# Redesigning a minibinder for a Fulvivirga DUF2383 protein

The target is a DUF2383 domain-containing protein from Fulvivirga.

Target sequence: MDTKVSSEVKEIFEVLNERIRGYEKAAEHVRSTEYRSLFEKHMRESRNFENELRPYSEKAPEEAGTRIQGDTWRYWMGLKGALSSDKDESMLEACIRGEKAAIDKYEHVLEDDDLPTDLRTVLRRQLAEIRTSHDNLERLEDLE

Starting binder: MTEEELIKRFLKFQEKNPDASPEYIELLRKKLAGTITEAESKRLVKLYDEEVDLALIEKFINQ

Predicted complex (target, then binder):
Amino acid sequence: MDTKVSSEVKEIFEVLNERIRGYEKAAEHVRSTEYRSLFEKHMRESRNFENELRPYSEKAPEEAGTRIQGDTWRYWMGLKGALSSDKDESMLEACIRGEKAAIDKYEHVLEDDDLPTDLRTVLRRQLAEIRTSHDNLERLEDLE
Amino acid sequence: MTEEELIKRFLKFQEKNPDASPEYIELLRKKLAGTITEAESKRLVKLYDEEVDLALIEKFINQ
């Protein structure tokens, strides 16, 4: 297994774990049942992405952790929610920010010209799905 | 921990932060006191987004 590729996939696991934890915190704060269901869907989406990537990393996603101390992003979101009078709008804003972070990481990893073709194809599809999620969240925020 | 206790601990932490703007600190105080208006709450959250990064939160949770 290529050590560089395995390390890059581990970085993707870290951002997906952050995405899962962020959506979990957002789902705890929102009043809208539709937003809660959407956030839970994105959690499942991230877990599915991790499963597709397991063959490319020596470490399982459960072992990868997060880029930053795992509770830090959840605390940032929790404080935003606690300070907010409109929790639905506030959590949408936070999730959009989290989606941008995931997009940035995928784009950075995809800059590696030496990725196996299969892996590149999977990562491009996953990135496209995250971009769709990001755009949908922005549309919902505009309607708030 | 309650949202009120969380806000109270965070305010105490931020009062020690020389980089925190006076407007931001005042709005945090109003939030804790329950005297904040809707417009002020939106302003507070905007300042939170701008002034509070993950490094600051990491310091907060590790204090």
């Amino acid at each position: 297994m290529d050590t560089k590729v395995s390390s890059e996939v581990k970085e993707i696991f870290e951002v997906l774990n952050e995405r899962i934890r962020g959506y979990e915190k957002a789902a705890e704060h929102v009043r809208s049942t539709e937003y809660r269901s959407l956030f839970e869907k994105h959690m499942r989406e991230s877990r599915n992405f991790e499963n597709e990537l397991r063959p490319y990393s020596e470490k399982a996603p459960e072992e990868a952790g997060t880029r930053i101390q795992g509770d830090t992003w959840r605390y940032w979101m929790g404080l935003k929610g606690a300070l907010s009078s409109d929790k639905d709008e506030s959590m949408l804003e936070a999730c959009i920010r989290g989606e941008k972070a995931a997009i940035d990481k995928y784009e950075h990893v995809l800059e590696d010209d030496d990725l196996p073709t299969d892996l590149r194809t999977v990562l491009r599809r996953q990135l496209a799905e995250i971009r769709t999620s990001h755009d949908n969240l922005e549309r919902l925020e505009d309607l708030e | 921990m309650t949202e009120e206790e969380l806000i109270k601990r965070f305010l105490k932490f931020q009062e020690k932060n020389p980089d925190a703007s006076p407007e931001y600190i005042e709005l945090l105080r109003k939030k804790l006191a329950g005297t904040i208006t809707e417009a002020e709450s939106k302003r507070l959250v905007k300042l939170y987004d701008e002034e509070v990064d993950l490094a600051l939160i990491e310091k907060f949770i590790n204090q």

All structures and binding effects described here are computed predictions, not measurements.

Round 1. The first changes to the binder are K31A+E38Y+I61M. K31 rests against the target's L83, E38 grazes its S85, and I61 packs on its T72 and Y75. The combination is predicted to impair binding severely, so the starting design remains the parent sequence. The variant has no reliable placement on the target. Alanine plausibly leaves L83 less covered, but the loss cannot be pinned on any one change.

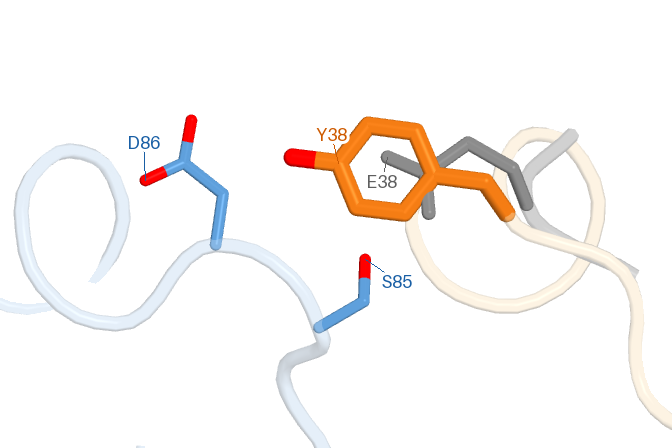
E38Y overlaid on the parent's pose near target S85 and D86, with the old side chain gray, the new one orange and target residues blue. In every panel, a dashed line is a polar contact in that particular model; the text follows the consensus of the predictions, so the two can differ.

Round 2. In K31A+L44A+Y48H, all three original residues touch the target's L83. Y48, in binder helix 3, also packs on target W76, L79 and K80 and hydrogen-bonds to the W76 backbone. The variant underperforms in silico. H48 keeps the hydrogen bond but no longer reaches L83. A44 still touches that leucine, while A31 hardly does. Shrinking the side chains around a hydrophobic residue probably buries it less well.

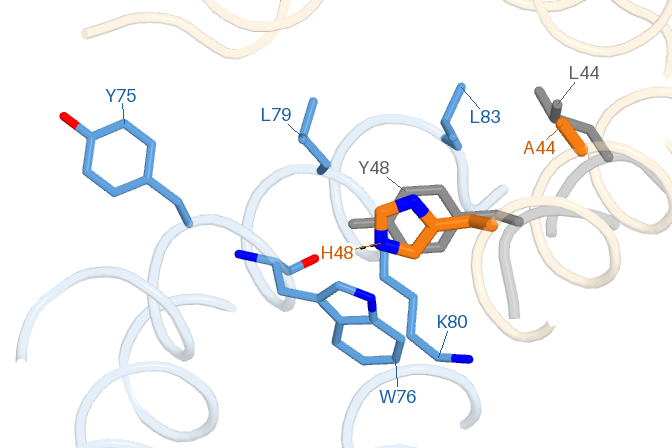
Y48H and L44A with target Y75, W76, L79, K80 and L83.

Round 3. Next comes V52L+F60L+N62Y. The binder's loop residue V52 makes a backbone hydrogen bond to target W76, F60 lies against target L79, and N62 brushes target Q69. This set comes out behind in the prediction. Y62 gains a hydrogen bond to Q69, L60 moves over to target Y75, and L52 trades its hydrogen bond for packing on W76 and target R97. Meanwhile, binder L28 and L44 lose hold of target L83, which may outweigh the gains.

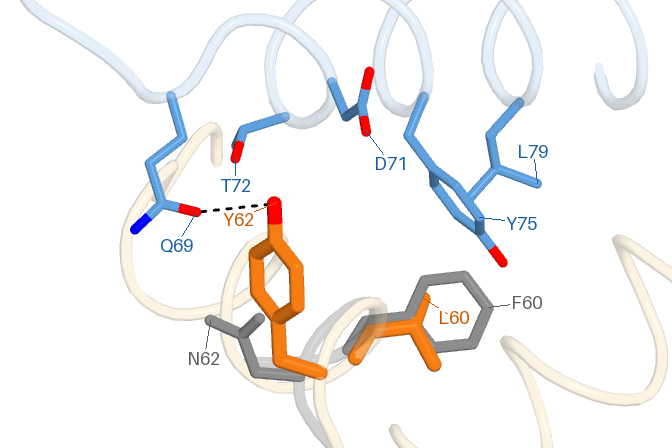
N62Y and F60L with target Q69, D71, T72, Y75 and L79.

Round 4. E3M+K31W+D53F puts hydrophobic side chains at three charged positions. Binder E3 packs on target A82 and forms a salt bridge with target K87, while K31 covers L83 and D53 skims W76. The changes are predicted to be strongly deleterious, and no dependable complex emerges. Methionine cannot make the salt bridge, and tryptophan may crowd L83, though both explanations are untested.

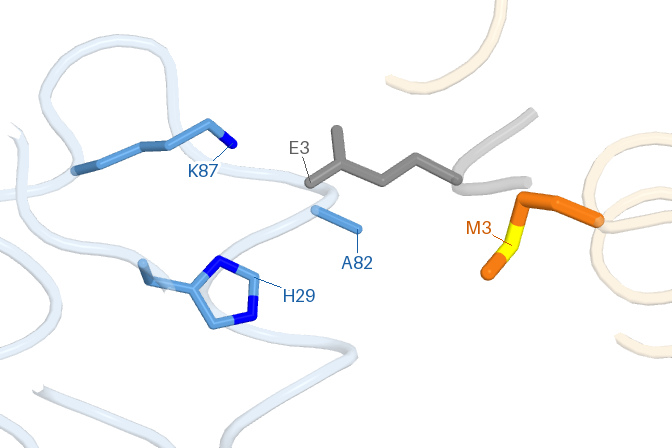
E3M overlaid on the parent's pose, with target H29, A82 and K87.

Round 5. L28R+I57H+N62D alters binder helices 2 and 4. L28 meets target L83, I57 nestles against target T72, Y75 and W76, and N62 has only its glancing contact with Q69. The variant falls far behind the parent sequence in the prediction. Its position on the target is uncertain, but a likely problem is that polar side chains replace hydrophobic ones at both 28 and 57, where burying them would be costly.

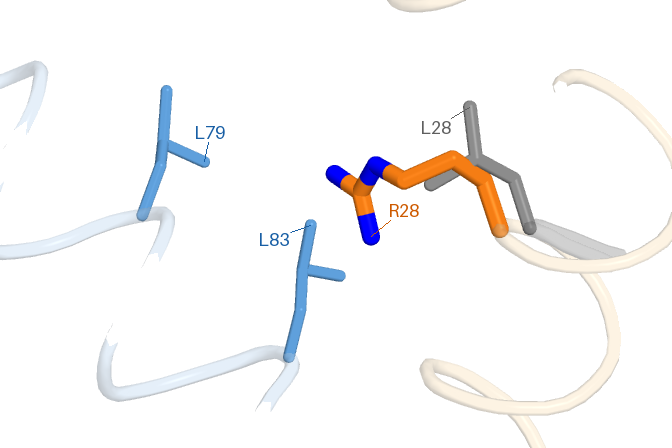
L28R overlaid on the parent's pose, with target L79 and L83.

Round 6. The changes are E38A+D49I+L54W. Binder E38 is peripheral, D49 forms a salt bridge with target K80 and a backbone hydrogen bond with target R97, and L54 sits among target I68, T72, W73 and W76. The variant underperforms badly in silico. I49 loses both polar links. W54 leaves I68 and T72 and extends toward target M77, K80, S90, E93, A94 and R97. These rearranged contacts suggest that the bulky ring does not fit where leucine sat.

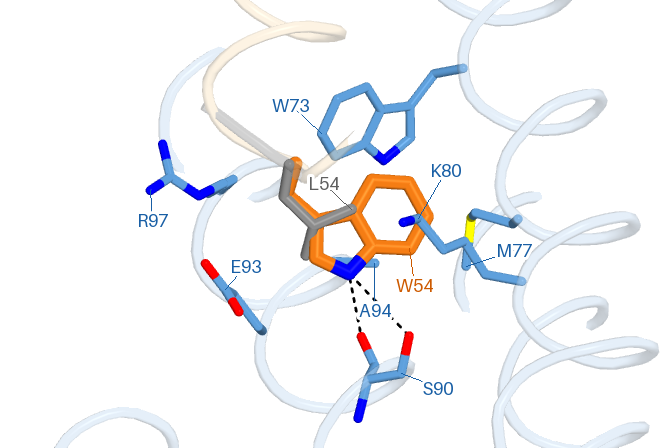
L54W with target W73, M77, K80, S90, E93, A94 and R97, the old binder overlaid on the new pose.

Round 7. In L6D+E58L+I61M, the outgoing binder residues are L6, which packs on target L79, E58, which just reaches target Q69 and T72, and I61, which lies on T72 and Y75. The set is predicted to improve binding and becomes the parent sequence. L58 packs on Q69, M61 extends to target D71, and binder K31 gains a hydrogen bond to the L83 backbone. D6 largely lets go of L79, so closer packing along helix 4 is a plausible source of the gain.

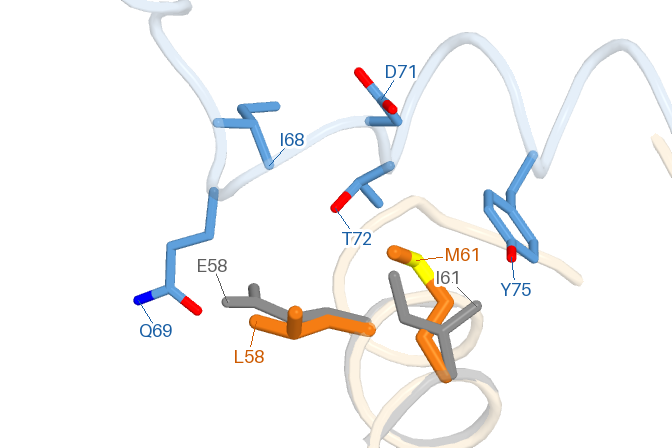
I61M and E58L with target I68, Q69, D71, T72 and Y75.

Round 8. F10M+K31H+I57Y is tried on the new parent sequence. Binder F10 touches target L79, K31 both packs on and hydrogen-bonds to L83, and I57 sits against T72, Y75 and W76. Predicted binding is greatly impaired, with no trustworthy arrangement of the two proteins. Histidine may lack the reach of lysine, and a tyrosine ring may not suit the space that isoleucine fills.

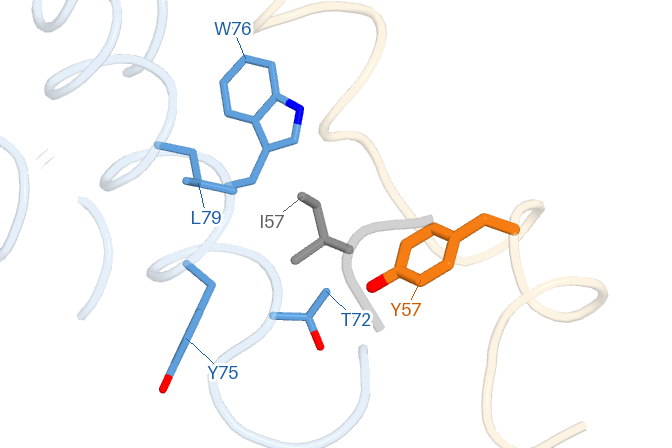
I57Y overlaid on the parent's pose, with target T72, Y75, W76 and L79.

Round 9. F10H+E38K+F60Y changes the binder's two phenylalanines on target L79, along with E38, which now has no lasting contact. The result is predicted to be about neutral, and the parent sequence stays. H10 still packs on L79, whereas neither K38 nor Y60 engages the target consistently. This suggests that position 10 accepts a more polar ring and that the contact from position 60 is dispensable.

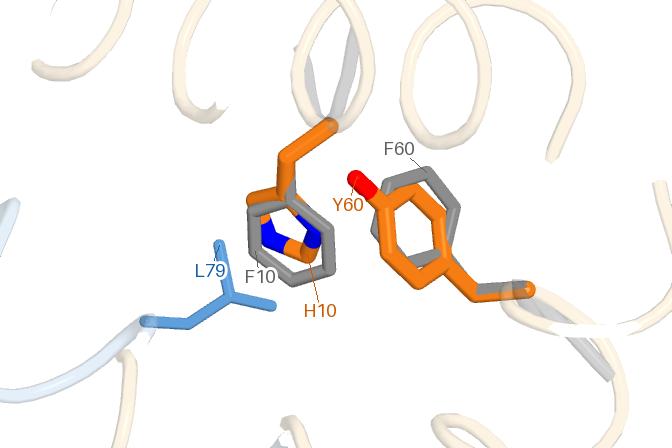
F60Y and F10H with target L79.

Round 10. With E3T+I57M+F60I, the binder positions in play are E3, paired with target K87, I57, against target T72, Y75 and W76, and F60, on target L79. The variant comes out far behind in the prediction, and its binding mode is unclear. Threonine gives up the salt bridge. Methionine keeps position 57 hydrophobic but lacks isoleucine's branched shape, which could matter in a snug site.

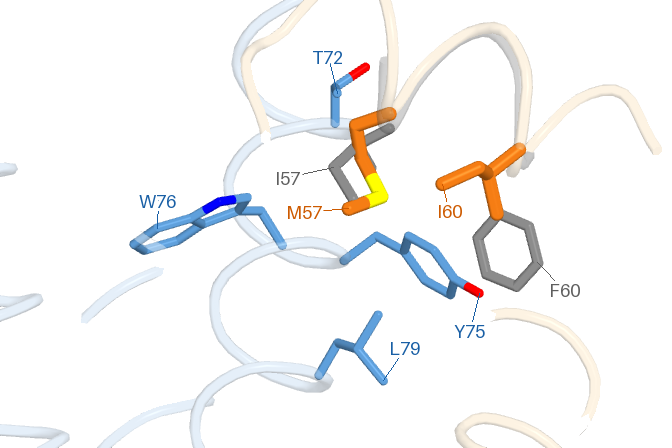
I57M and F60I with target T72, Y75, W76 and L79.

Round 11. E3N+I7E+L54I touches both ends of the interface. Binder E3 and I7 rest on target A82, with E3 also reaching K87 and I7 reaching L83, while L54 packs on I68, T72, W73 and W76. The predicted effect is highly deleterious, and the binder finds no convincing position. Helix 1 loses its charge at the salt bridge and gains one beside hydrophobic L83, a likely poor exchange that obscures any effect of L54I.

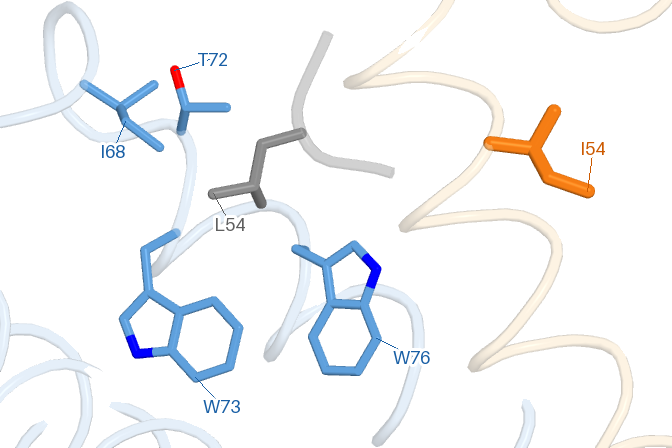
L54I overlaid on the parent's pose, with target I68, T72, W73 and W76.

Round 12. F10Y+L44M+M61I includes a return to the original residue at 61. Binder F10 packs on target L79, L44 on L83, and M61 on D71, T72 and Y75. The variant outperforms the parent sequence in silico and takes its place. Y10 and M44 keep the same partners, and I61 drops D71, so the contacts do not explain the gain. The reversal does hint that methionine at 61 was not essential to the earlier improvement.

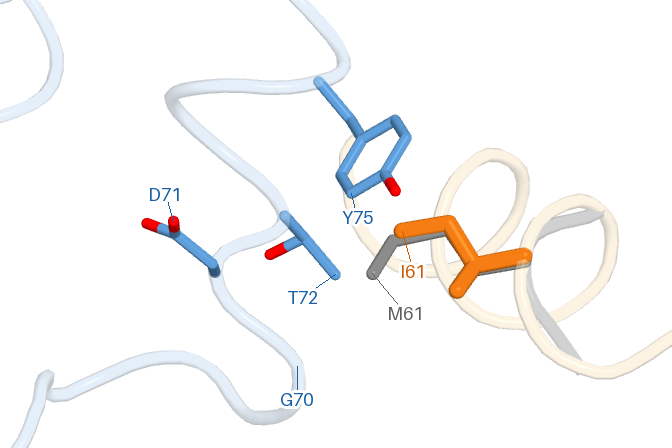
M61I with target G70, D71, T72 and Y75.

Round 13. Y10I+S41N+M44F revisits two of those positions. Binder Y10 lies on target L79 and M44 on L83, while S41 lightly touches L83 and S85. A steep decline in binding is predicted, with no credible complex to inspect. Position 10 may prefer a ring, and rigid phenylalanine may fit beside L83 less easily than leucine or methionine.

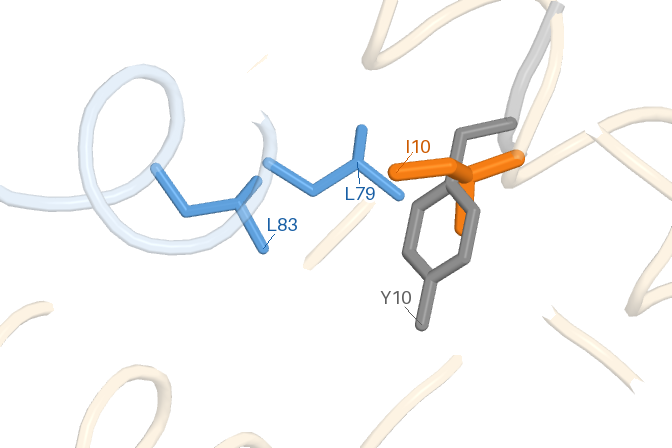
Y10I overlaid on the parent's pose, with target L79 and L83.

Round 14. Now the changes are Y48F+L54M+L58E. Binder Y48 hydrogen-bonds to the target's W76 backbone amid broad packing, L54 sits among I68, T72, W73 and W76, and L58 covers Q69 and T72. This variant comes out behind in the prediction. F48 keeps the packing but, without a hydroxyl, loses the hydrogen bond. M54 loses I68, and E58 shifts onto it. Hydrogen bonds from binder K31 and D49 also disappear, suggesting a generally looser fit.

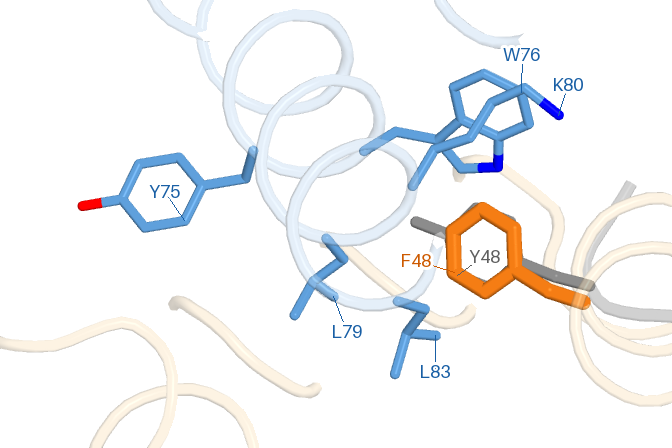
Y48F with target Y75, W76, L79, K80 and L83.

Round 15. V45A+I57V+I61V trims three hydrophobic side chains. Binder V45 touches target S84, while I57 and I61 share target T72 and Y75, with I57 also meeting W76. The trimmed design underperforms by a wide margin in silico and cannot be placed with confidence. Each change removes only a little carbon, but together they probably leave gaps in the packing.

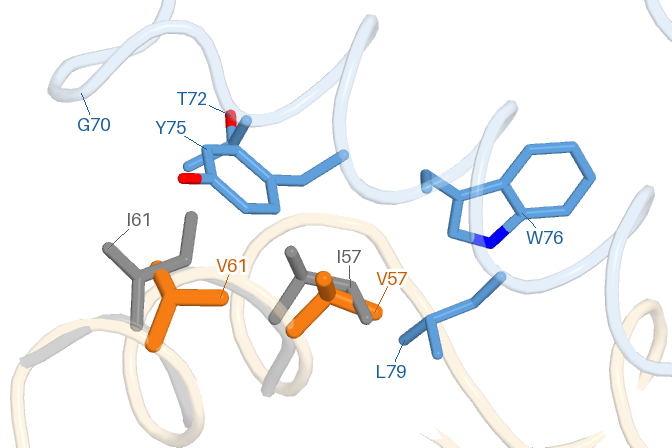
I57V and I61V overlaid on the parent's pose, with target G70, T72, Y75, W76 and L79.

Round 16. L28M+K31R+Y48W changes three binder residues that pack on target L83, with K31 also hydrogen-bonded to its backbone and Y48 to that of W76. The set is predicted to impair binding sharply. M28 barely reaches L83, and R31 switches to the backbone of target A82. W48 keeps tyrosine's packing partners but loses the hydrogen bond. Poorer coverage of L83 and that missing bond are the likely costs.

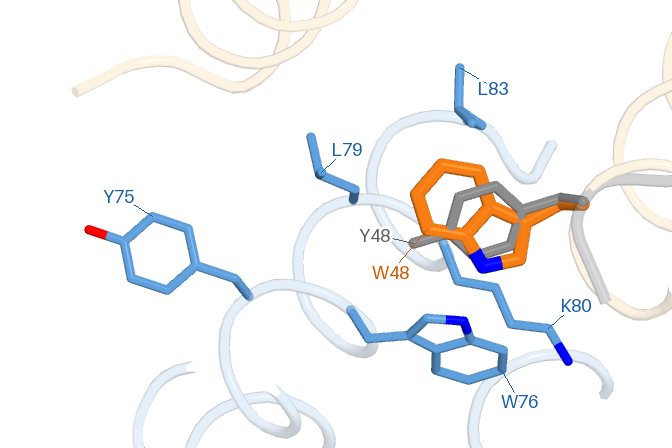
Y48W with target Y75, W76, L79, K80 and L83.

The best design overall is the one from round 12. It carries L6D+F10Y+L44M+E58L relative to the start, outperforms it in silico, and has a confidently predicted interface.

Final binder: MTEEEDIKRYLKFQEKNPDASPEYIELLRKKLAGTITEAESKRMVKLYDEEVDLALILKFINQ

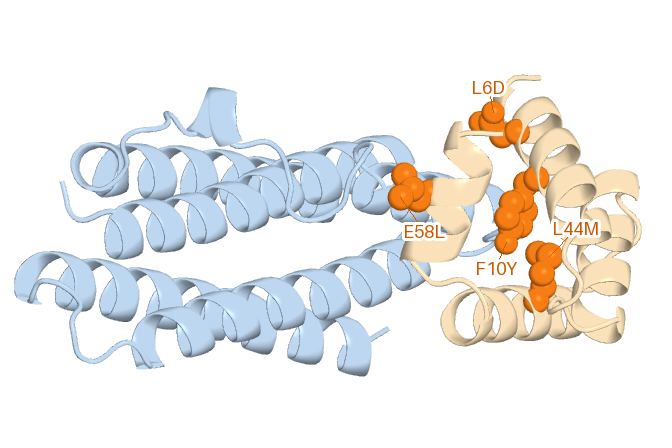
The whole final complex, with the target pale blue, the binder pale orange and side chains that differ from the start as orange spheres.

So what does this target want? Because every round combines changes, the lessons for single positions are inferences. The predictions favor close hydrophobic packing along the target helix running from T72 to L83. Around L83, that means binder I7, L28, the long chain of K31, and leucine or methionine at 44. At the center they favor tyrosine at 48, the only residue tried there that both reaches L83 and hydrogen-bonds to W76. Helix 4 does best with L54, I57, L58 and I61 against the target surface from I68 to W76, and position 10 seems to suit a ring facing L79.

The predictions also favor keeping the salt bridges from binder E3 to target K87 and from binder D49 to target K80. Positions 6, 38 and 60 look more forgiving. They argue against placing charges at binder 7 or 28, uncovering L83, enlarging 48 or 54 to tryptophan, or replacing I57, since every variant that does so falls behind.